# Editing a nanobody against an XRE family transcriptional regulator

The target was an XRE family transcriptional regulator from Bacillaceae.

Target sequence: MFWWKNPKRSKFGKWLDKNGIQQTDFAMKSNVSRRTIWTICNDKNYIPSATIVKKVMDAVKMVDSSKQPKDFFDI

Starting nanobody, numbered sequentially along the chain: EVQLVESGGGLVRAGGSLRLSCAASLRSPTLSIRRWGWFRQDPGKEREFVAAIIVKIEITSYPDSVKGRFTISKDNARNAVYLQMNNLKPEDTAVYYCAVKLEGSRSDSLYDYWGQGTQVTVSS

Folding the sequences together gives this model.
Amino acid sequence: MFWWKNPKRSKFGKWLDKNGIQQTDFAMKSNVSRRTIWTICNDKNYIPSATIVKKVMDAVKMVDSSKQPKDFFDI
Amino acid sequence: EVQLVESGGGLVRAGGSLRLSCAASLRSPTLSIRRWGWFRQDPGKEREFVAAIIVKIEITSYPDSVKGRFTISKDNARNAVYLQMNNLKPEDTAVYYCAVKLEGSRSDSLYDYWGQGTQVTVSS
């Protein structure tokens, strides 16, 4: 029935979903590859580089300036 | 702190087009809009999401029911948002509301302020 619930959906992935933001659109706006954005959204164990975190957070803050890296990443 | 006034509604035949406008009056020059939204509602039904634009990043969102037919756009200089509605269908008949989320809002809601609505009627 609905056996699939994505248990690997990250805090960041859930935040995109809540805001109605497509991963492909976010990848384009953040200048981060679609593959990397997918990995951030679907692999809770993935730890992005400092460069990737900065690019992601720059785009996130254009959506909601109150967000910080700790809201999405264990750092 | 924000007043929203919708306009551009009316009666149109199926297949026709309308352009809705929503103008925001901001009480302070330090206020800015983070997100615009358009919603619609028939009497007795739940409000339905129609379109959104996140101002700074310019990402737009639409449900499948209107994607490809409706386009949201903004005019920051006028503090206005528009909804271009093409190929209208009778099921698009509703009262249309604009909404905004302000930058720096502490509210957990996706939108802080709502307009009074404008009627759109699509006849067969």

All structures and binding outcomes here came from computation, not from experiment.

## CDR1 and CDR2 beside target M62 and V63

Design 1 changed K to E at position 56 of the starting nanobody, which served as the template, the best design so far. This CDR2 lysine lay against the target's M62. The edit was predicted to diminish binding. The model could not place the variant reliably, so any explanation was tentative, but glutamate both shortened the side chain and reversed its charge.

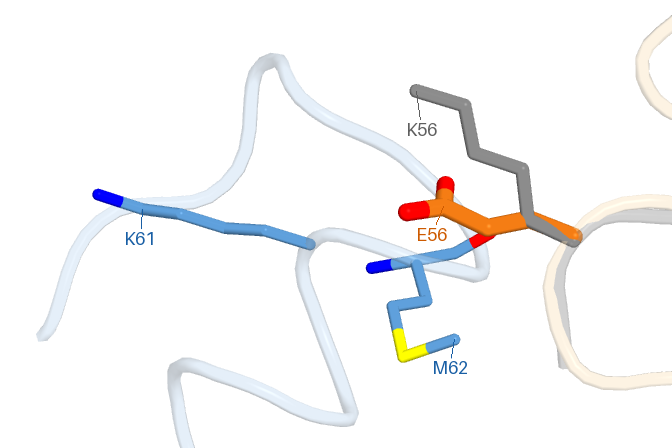
K to E at position 56, laid onto the template's pose near target K61 and M62, with the old side chain gray, the new one orange and target residues blue. Only one of the repeated predictions is pictured each time, with dashes for its possible hydrogen bonds; the description keeps to bonds found in a majority of the models.

Design 2 edited the same neighbor of target M62, K to I at position 56. It too was less likely to bind, by the model, and its placement was uncertain. Isoleucine would ordinarily suit a methionine partner, so lysine's reach, flexibility or positive charge may have mattered more than hydrophobicity.

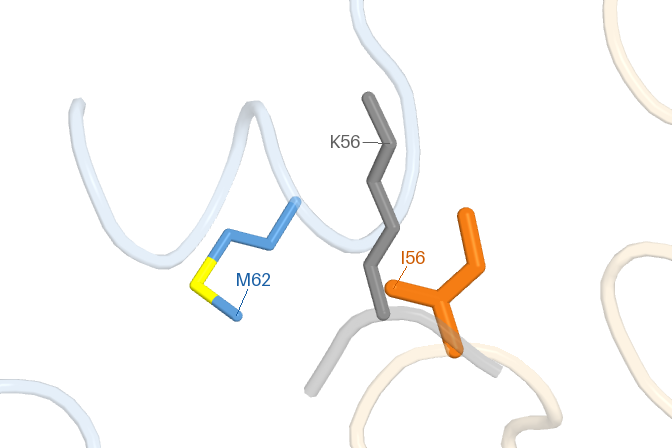
K to I at position 56, with target M62.

Design 3 moved to CDR1, with R to W at position 34. The arginine touched target V63 and D64 and formed a salt bridge with the latter. Predicted binding weakened, and no dependable pose emerged. Tryptophan's rigid rings may have been hard to accommodate at this spot.

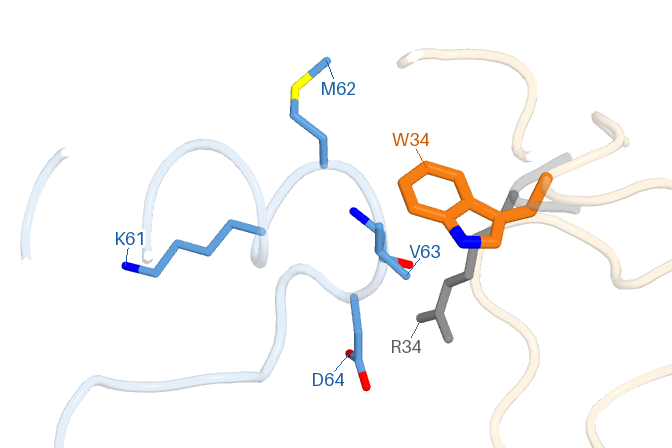
R to W at position 34, with target K61, M62, V63 and D64.

Design 4 changed I to P at position 57. This CDR2 isoleucine nestled against target K29, A59, M62 and V63, and its backbone hydrogen-bonded to K29. The variant was predicted to bind more weakly, with no trustworthy arrangement on the target. Proline offers less hydrophobic reach, lacks an amide hydrogen and restricts the backbone, any of which could have disturbed the fit.

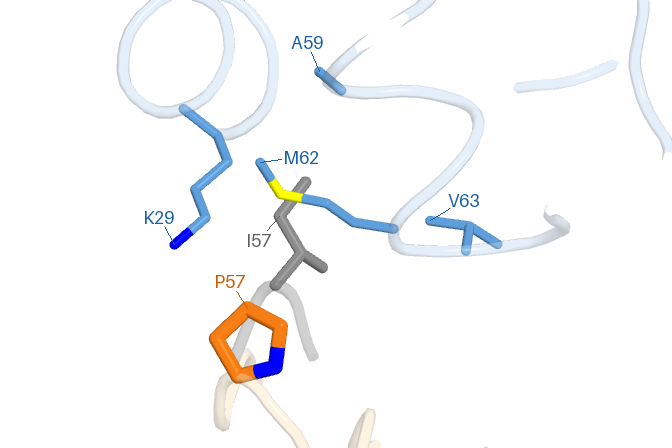
I to P at position 57, with target K29, A59, M62 and V63.

## CDR2 beside target G20 and K29

Design 5 changed S to W at position 61, where the serine hydrogen-bonded to the backbone of G20 in a target loop. The model rated binding less likely and left the pose unresolved. A small hydroxyl can approach a backbone closely, and a bulky indole probably could not take its place.

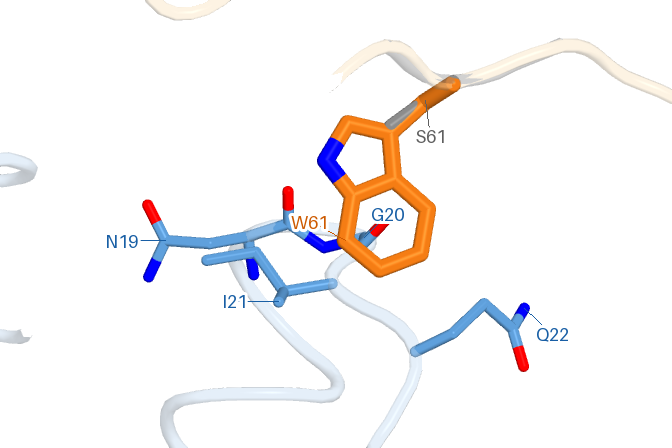
S to W at position 61, laid onto the template's pose near target N19, G20, I21 and Q22.

Design 6 changed E to L at position 58, a glutamate that only grazed target K29. This was predicted to diminish binding, and the complex could not be modelled with confidence. So light a contact did little to explain the loss, although the acid may have provided a longer-range attraction to the lysine.

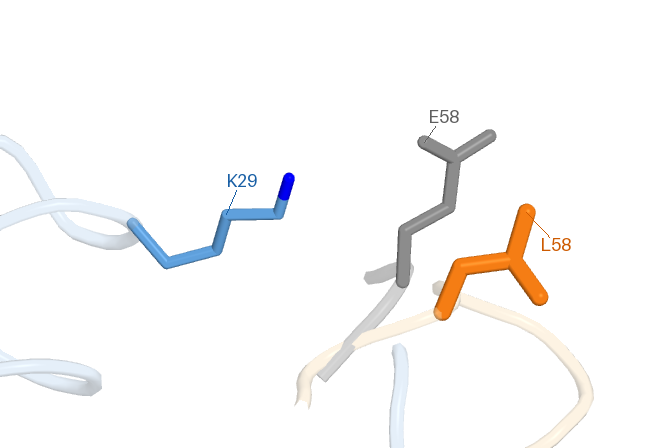
E to L at position 58, with target K29.

Design 7 changed S to T at position 61, the hydrogen-bonding partner of target G20. Predicted binding was essentially unchanged, and the template kept its serine. Threonine preserved the bond to the G20 backbone and also rested against that residue. The position apparently had room for an extra methyl group as long as the hydroxyl remained.

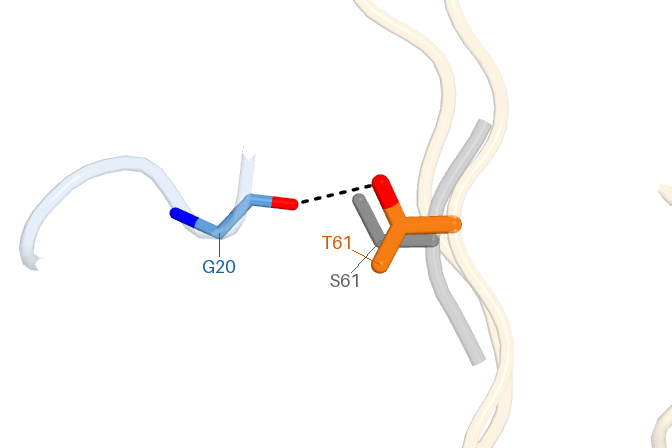
S to T at position 61, with target G20.

Design 8 changed E to D at position 58, at the fringe of target K29. The nanobody was predicted to bind more weakly and had no reliable pose. Since aspartate kept the negative charge, charge alone could not account for the preference for glutamate. Its length or its influence on the loop's shape may have counted, but the contacts did not settle the question.

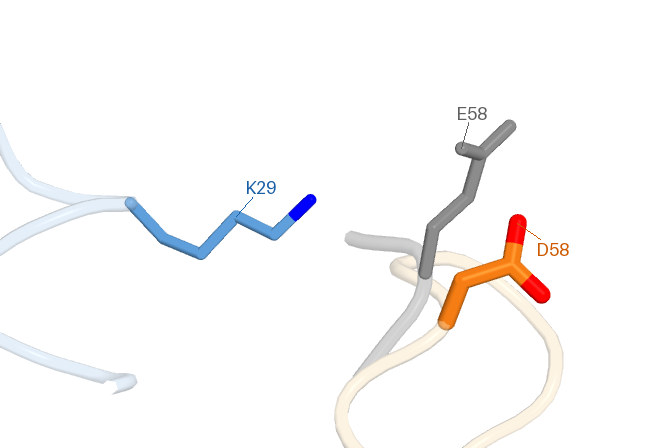
E to D at position 58, with target K29.

## The surface around target V63

Design 9 changed R to N at position 34, replacing the arginine that touched target V63 and formed the salt bridge with D64. The edit was predicted to boost binding greatly, and this design became the template. N34 hydrogen-bonded to the backbone of V63, while E103 in the binder's CDR3 gained a hydrogen bond to target S65. A compact amide may have let the loops settle more favorably than either arginine or tryptophan allowed. Exposed salt bridges often contribute little, because water solvates the separate charges well.

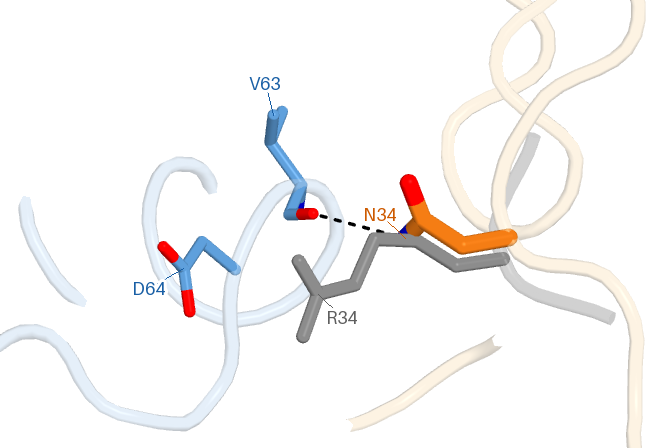
R to N at position 34, with target V63 and D64.

Design 10 applied K to E at position 56 to the N34 template, in which the lysine still lay against target M62. It was far less likely to bind, by the model, and could not be positioned with confidence. The gain in CDR1 had evidently not made the lysine dispensable.

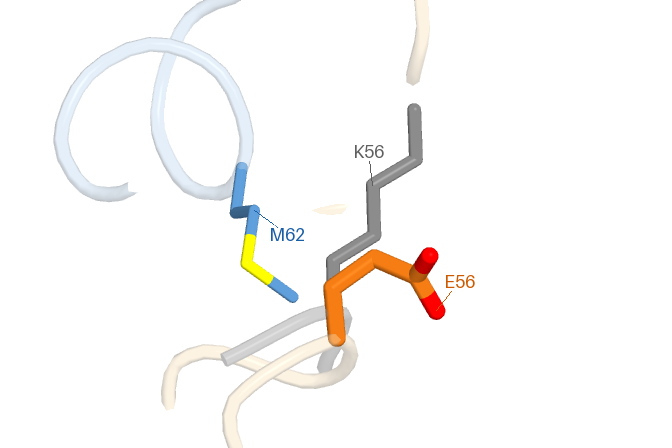
K to E at position 56, with target M62.

Design 11 changed I to F at position 54, a CDR2 residue in contact with target I21 and V63. The variant was predicted to bind much more tightly and became the template, carrying N34 with it. F54 retained those partners and extended to target N19, although the binder's R35 lost a hydrogen bond to the N19 backbone. The broad aromatic ring probably covered this largely hydrophobic patch more fully, outweighing the lost bond.

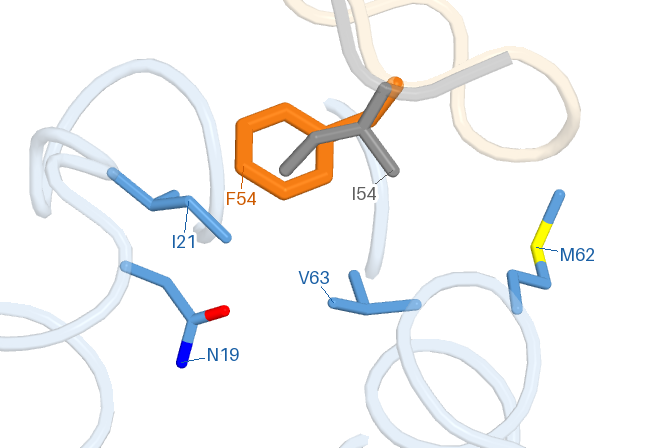
I to F at position 54, with target N19, I21, M62 and V63.

Design 12 changed F to L at position 54, removing the ring that spanned target N19, I21 and V63. Predicted binding fell sharply, and the pose became uncertain. Leucine is hydrophobic but, like the original isoleucine, smaller than phenylalanine, which suggested that the patch needed the ring's size or flat shape.

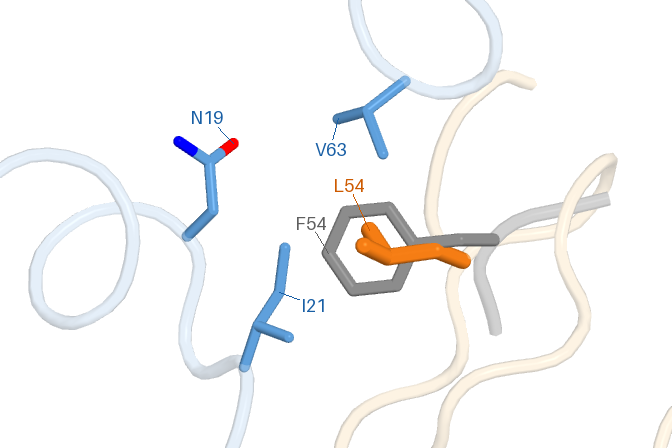
F to L at position 54, with target N19, I21 and V63.

Design 13 changed I to Q at position 57. In the current template, the isoleucine sat among target F26, K29, A59, M62 and V63. The edit was predicted to diminish binding severely, and the model found no convincing placement. These neighbors, including the hydrocarbon stem of K29, formed a mostly nonpolar pocket that probably offered an amide little in exchange for the water it would shed.

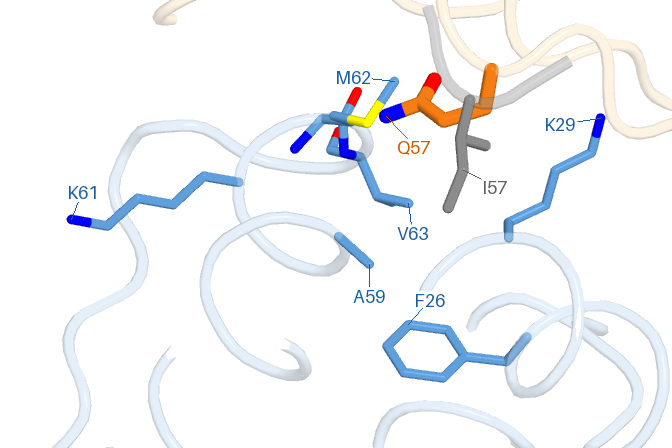
I to Q at position 57, laid onto the template's pose near target F26, K29, A59, K61, M62 and V63.

Design 14 changed I to D at position 57, in the same pocket of target F26, K29, A59, M62 and V63. Binding was much less likely, by the model, again without a dependable pose. Even with K29 nearby, burying a carboxylate would be costly. Proline, glutamine and aspartate together pointed to a need for a sizeable hydrophobic side chain.

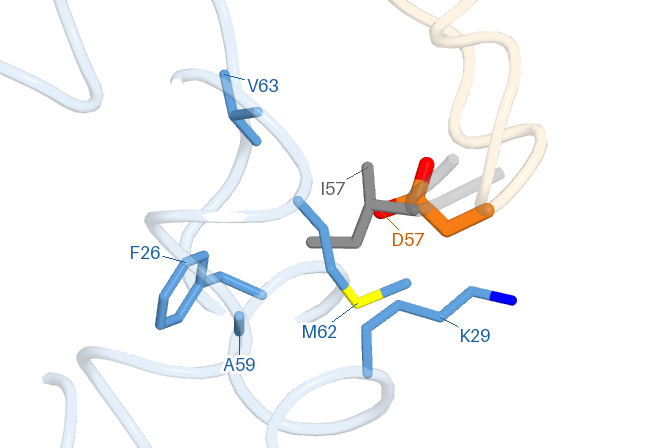
I to D at position 57, laid onto the template's pose near target F26, K29, A59, M62 and V63.

Design 15 changed N to T at position 34, where asparagine hydrogen-bonded to the backbone of target V63. It was predicted to bind more weakly than the template. T34 merely brushed target M62 and V63, and the hydrogen bond was gone. Being small and polar was apparently insufficient, perhaps because threonine's hydroxyl could not reach as far as the amide.

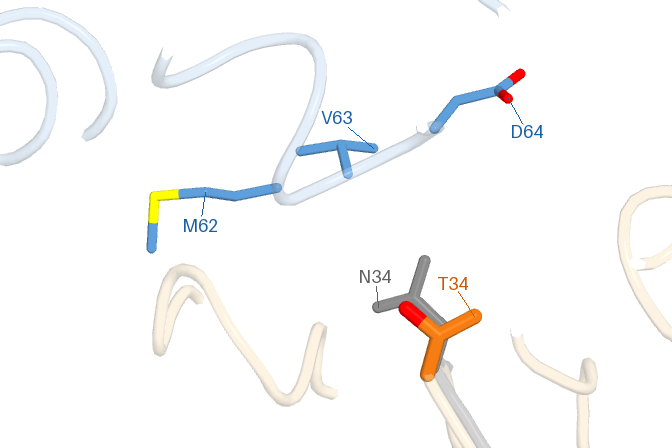
N to T at position 34, with target M62, V63 and D64.

Design 16 made the edit K to E at position 56, beside target M62, now with both N34 and F54 present. The model predicted far weaker binding. E56 still lay against M62, so the contacts did not explain the drop. The repeated cost of glutamate was consistent with an unfavorable charge, though the earlier isoleucine result suggested that lysine offered something of its own.

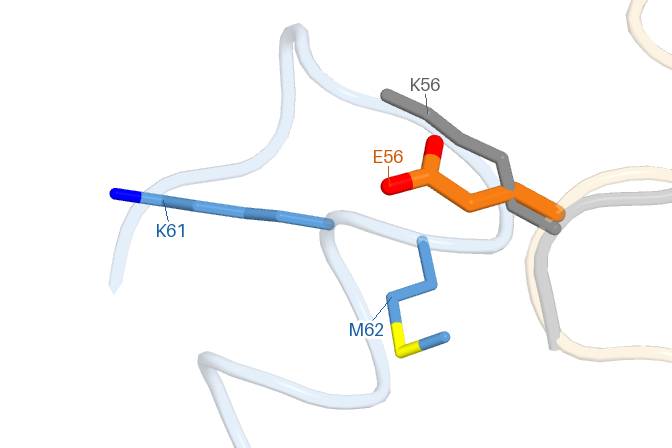
K to E at position 56, with target K61 and M62.

Design 17 changed F to Q at position 54, over target N19, I21 and V63. This was predicted to diminish binding greatly and left the arrangement of the complex in doubt. Glutamine might in principle pair with N19, but it was probably a poor substitute for a ring against I21 and V63.

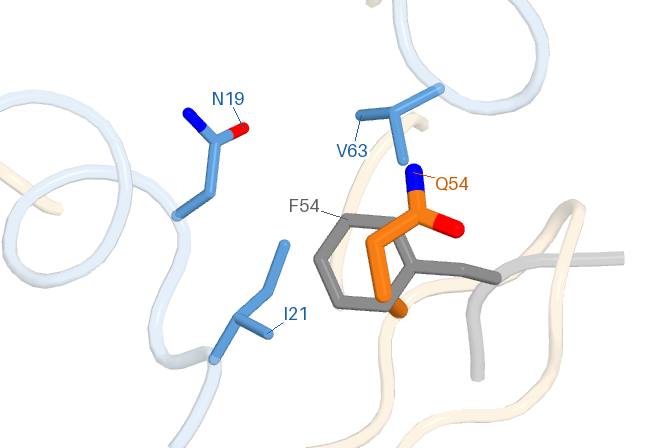
F to Q at position 54, with target N19, I21 and V63.

## The stretch from target K18 to K29

Design 18 changed D to S at position 108, a CDR3 aspartate in only marginal contact with target K18. The prediction for binding hardly moved, and the template retained D108. Serine stayed just as peripheral to K18, suggesting that the negative charge had contributed little.

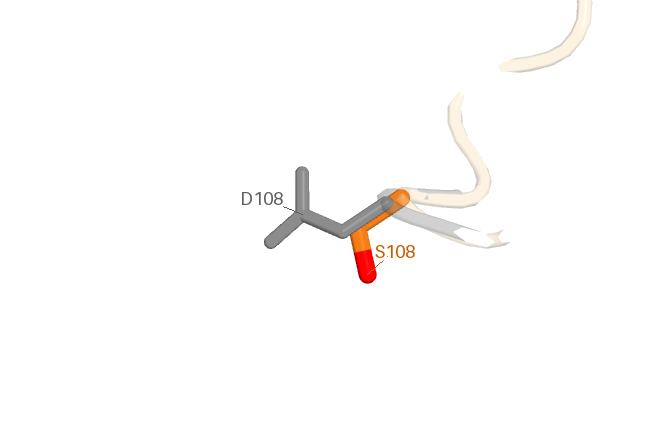
D to S at position 108, with no target residue close enough to be drawn.

Design 19 changed I to N at position 59, where the CDR2 isoleucine lay across target I21, D25 and K29. The variant was predicted to bind far more weakly and lacked a credible pose. Although D25 and K29 end in charged groups, isoleucine probably used their carbon stems, together with I21, as a nonpolar surface that asparagine could not cover well.

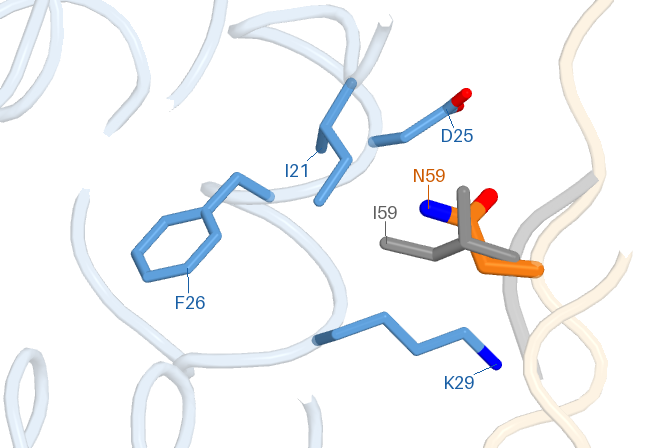
I to N at position 59, laid onto the template's pose near target I21, D25, F26 and K29.

## What this target wants from a binder

The best design overall was design 11, which combined R to N at position 34 with I to F at position 54. It was predicted to bind much more tightly than the starting nanobody, and its interface was modelled with confidence.

Final sequence: EVQLVESGGGLVRAGGSLRLSCAASLRSPTLSINRWGWFRQDPGKEREFVAAIFVKIEITSYPDSVKGRFTISKDNARNAVYLQMNNLKPEDTAVYYCAVKLEGSRSDSLYDYWGQGTQVTVSS

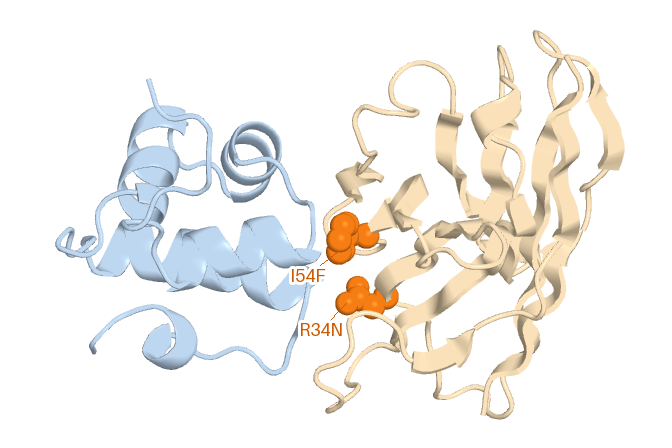
The whole final complex, with the target pale blue, the binder pale orange and the side chains that differ from the start shown as orange spheres.

The predictions favored a hydrophobic center supplied by CDR2. It consisted of an aromatic ring at binder position 54 over target N19, I21 and V63, isoleucine at 57 among target F26, K29, A59, M62 and V63, and isoleucine at 59 across target I21, D25 and K29.

Around that center, they favored compact polar groups that reached the target's backbone: asparagine at binder position 34 for V63, and serine or threonine at 61 for G20. Lysine at 56 and glutamate at 58 outperformed the replacements tried, for less clear reasons, while position 108 accepted either aspartate or serine. The binder's R35 and E103 hydrogen-bonded to target N19 and S65, respectively, and its L110 rested on target K18, but these positions were never edited.

The predictions argued against polar side chains at 54, 57 or 59, smaller aliphatic ones at 54, proline at 57, an acid at 56, and tryptophan at 34 or 61. Close fit appeared to matter more to this target than a salt bridge to its D64.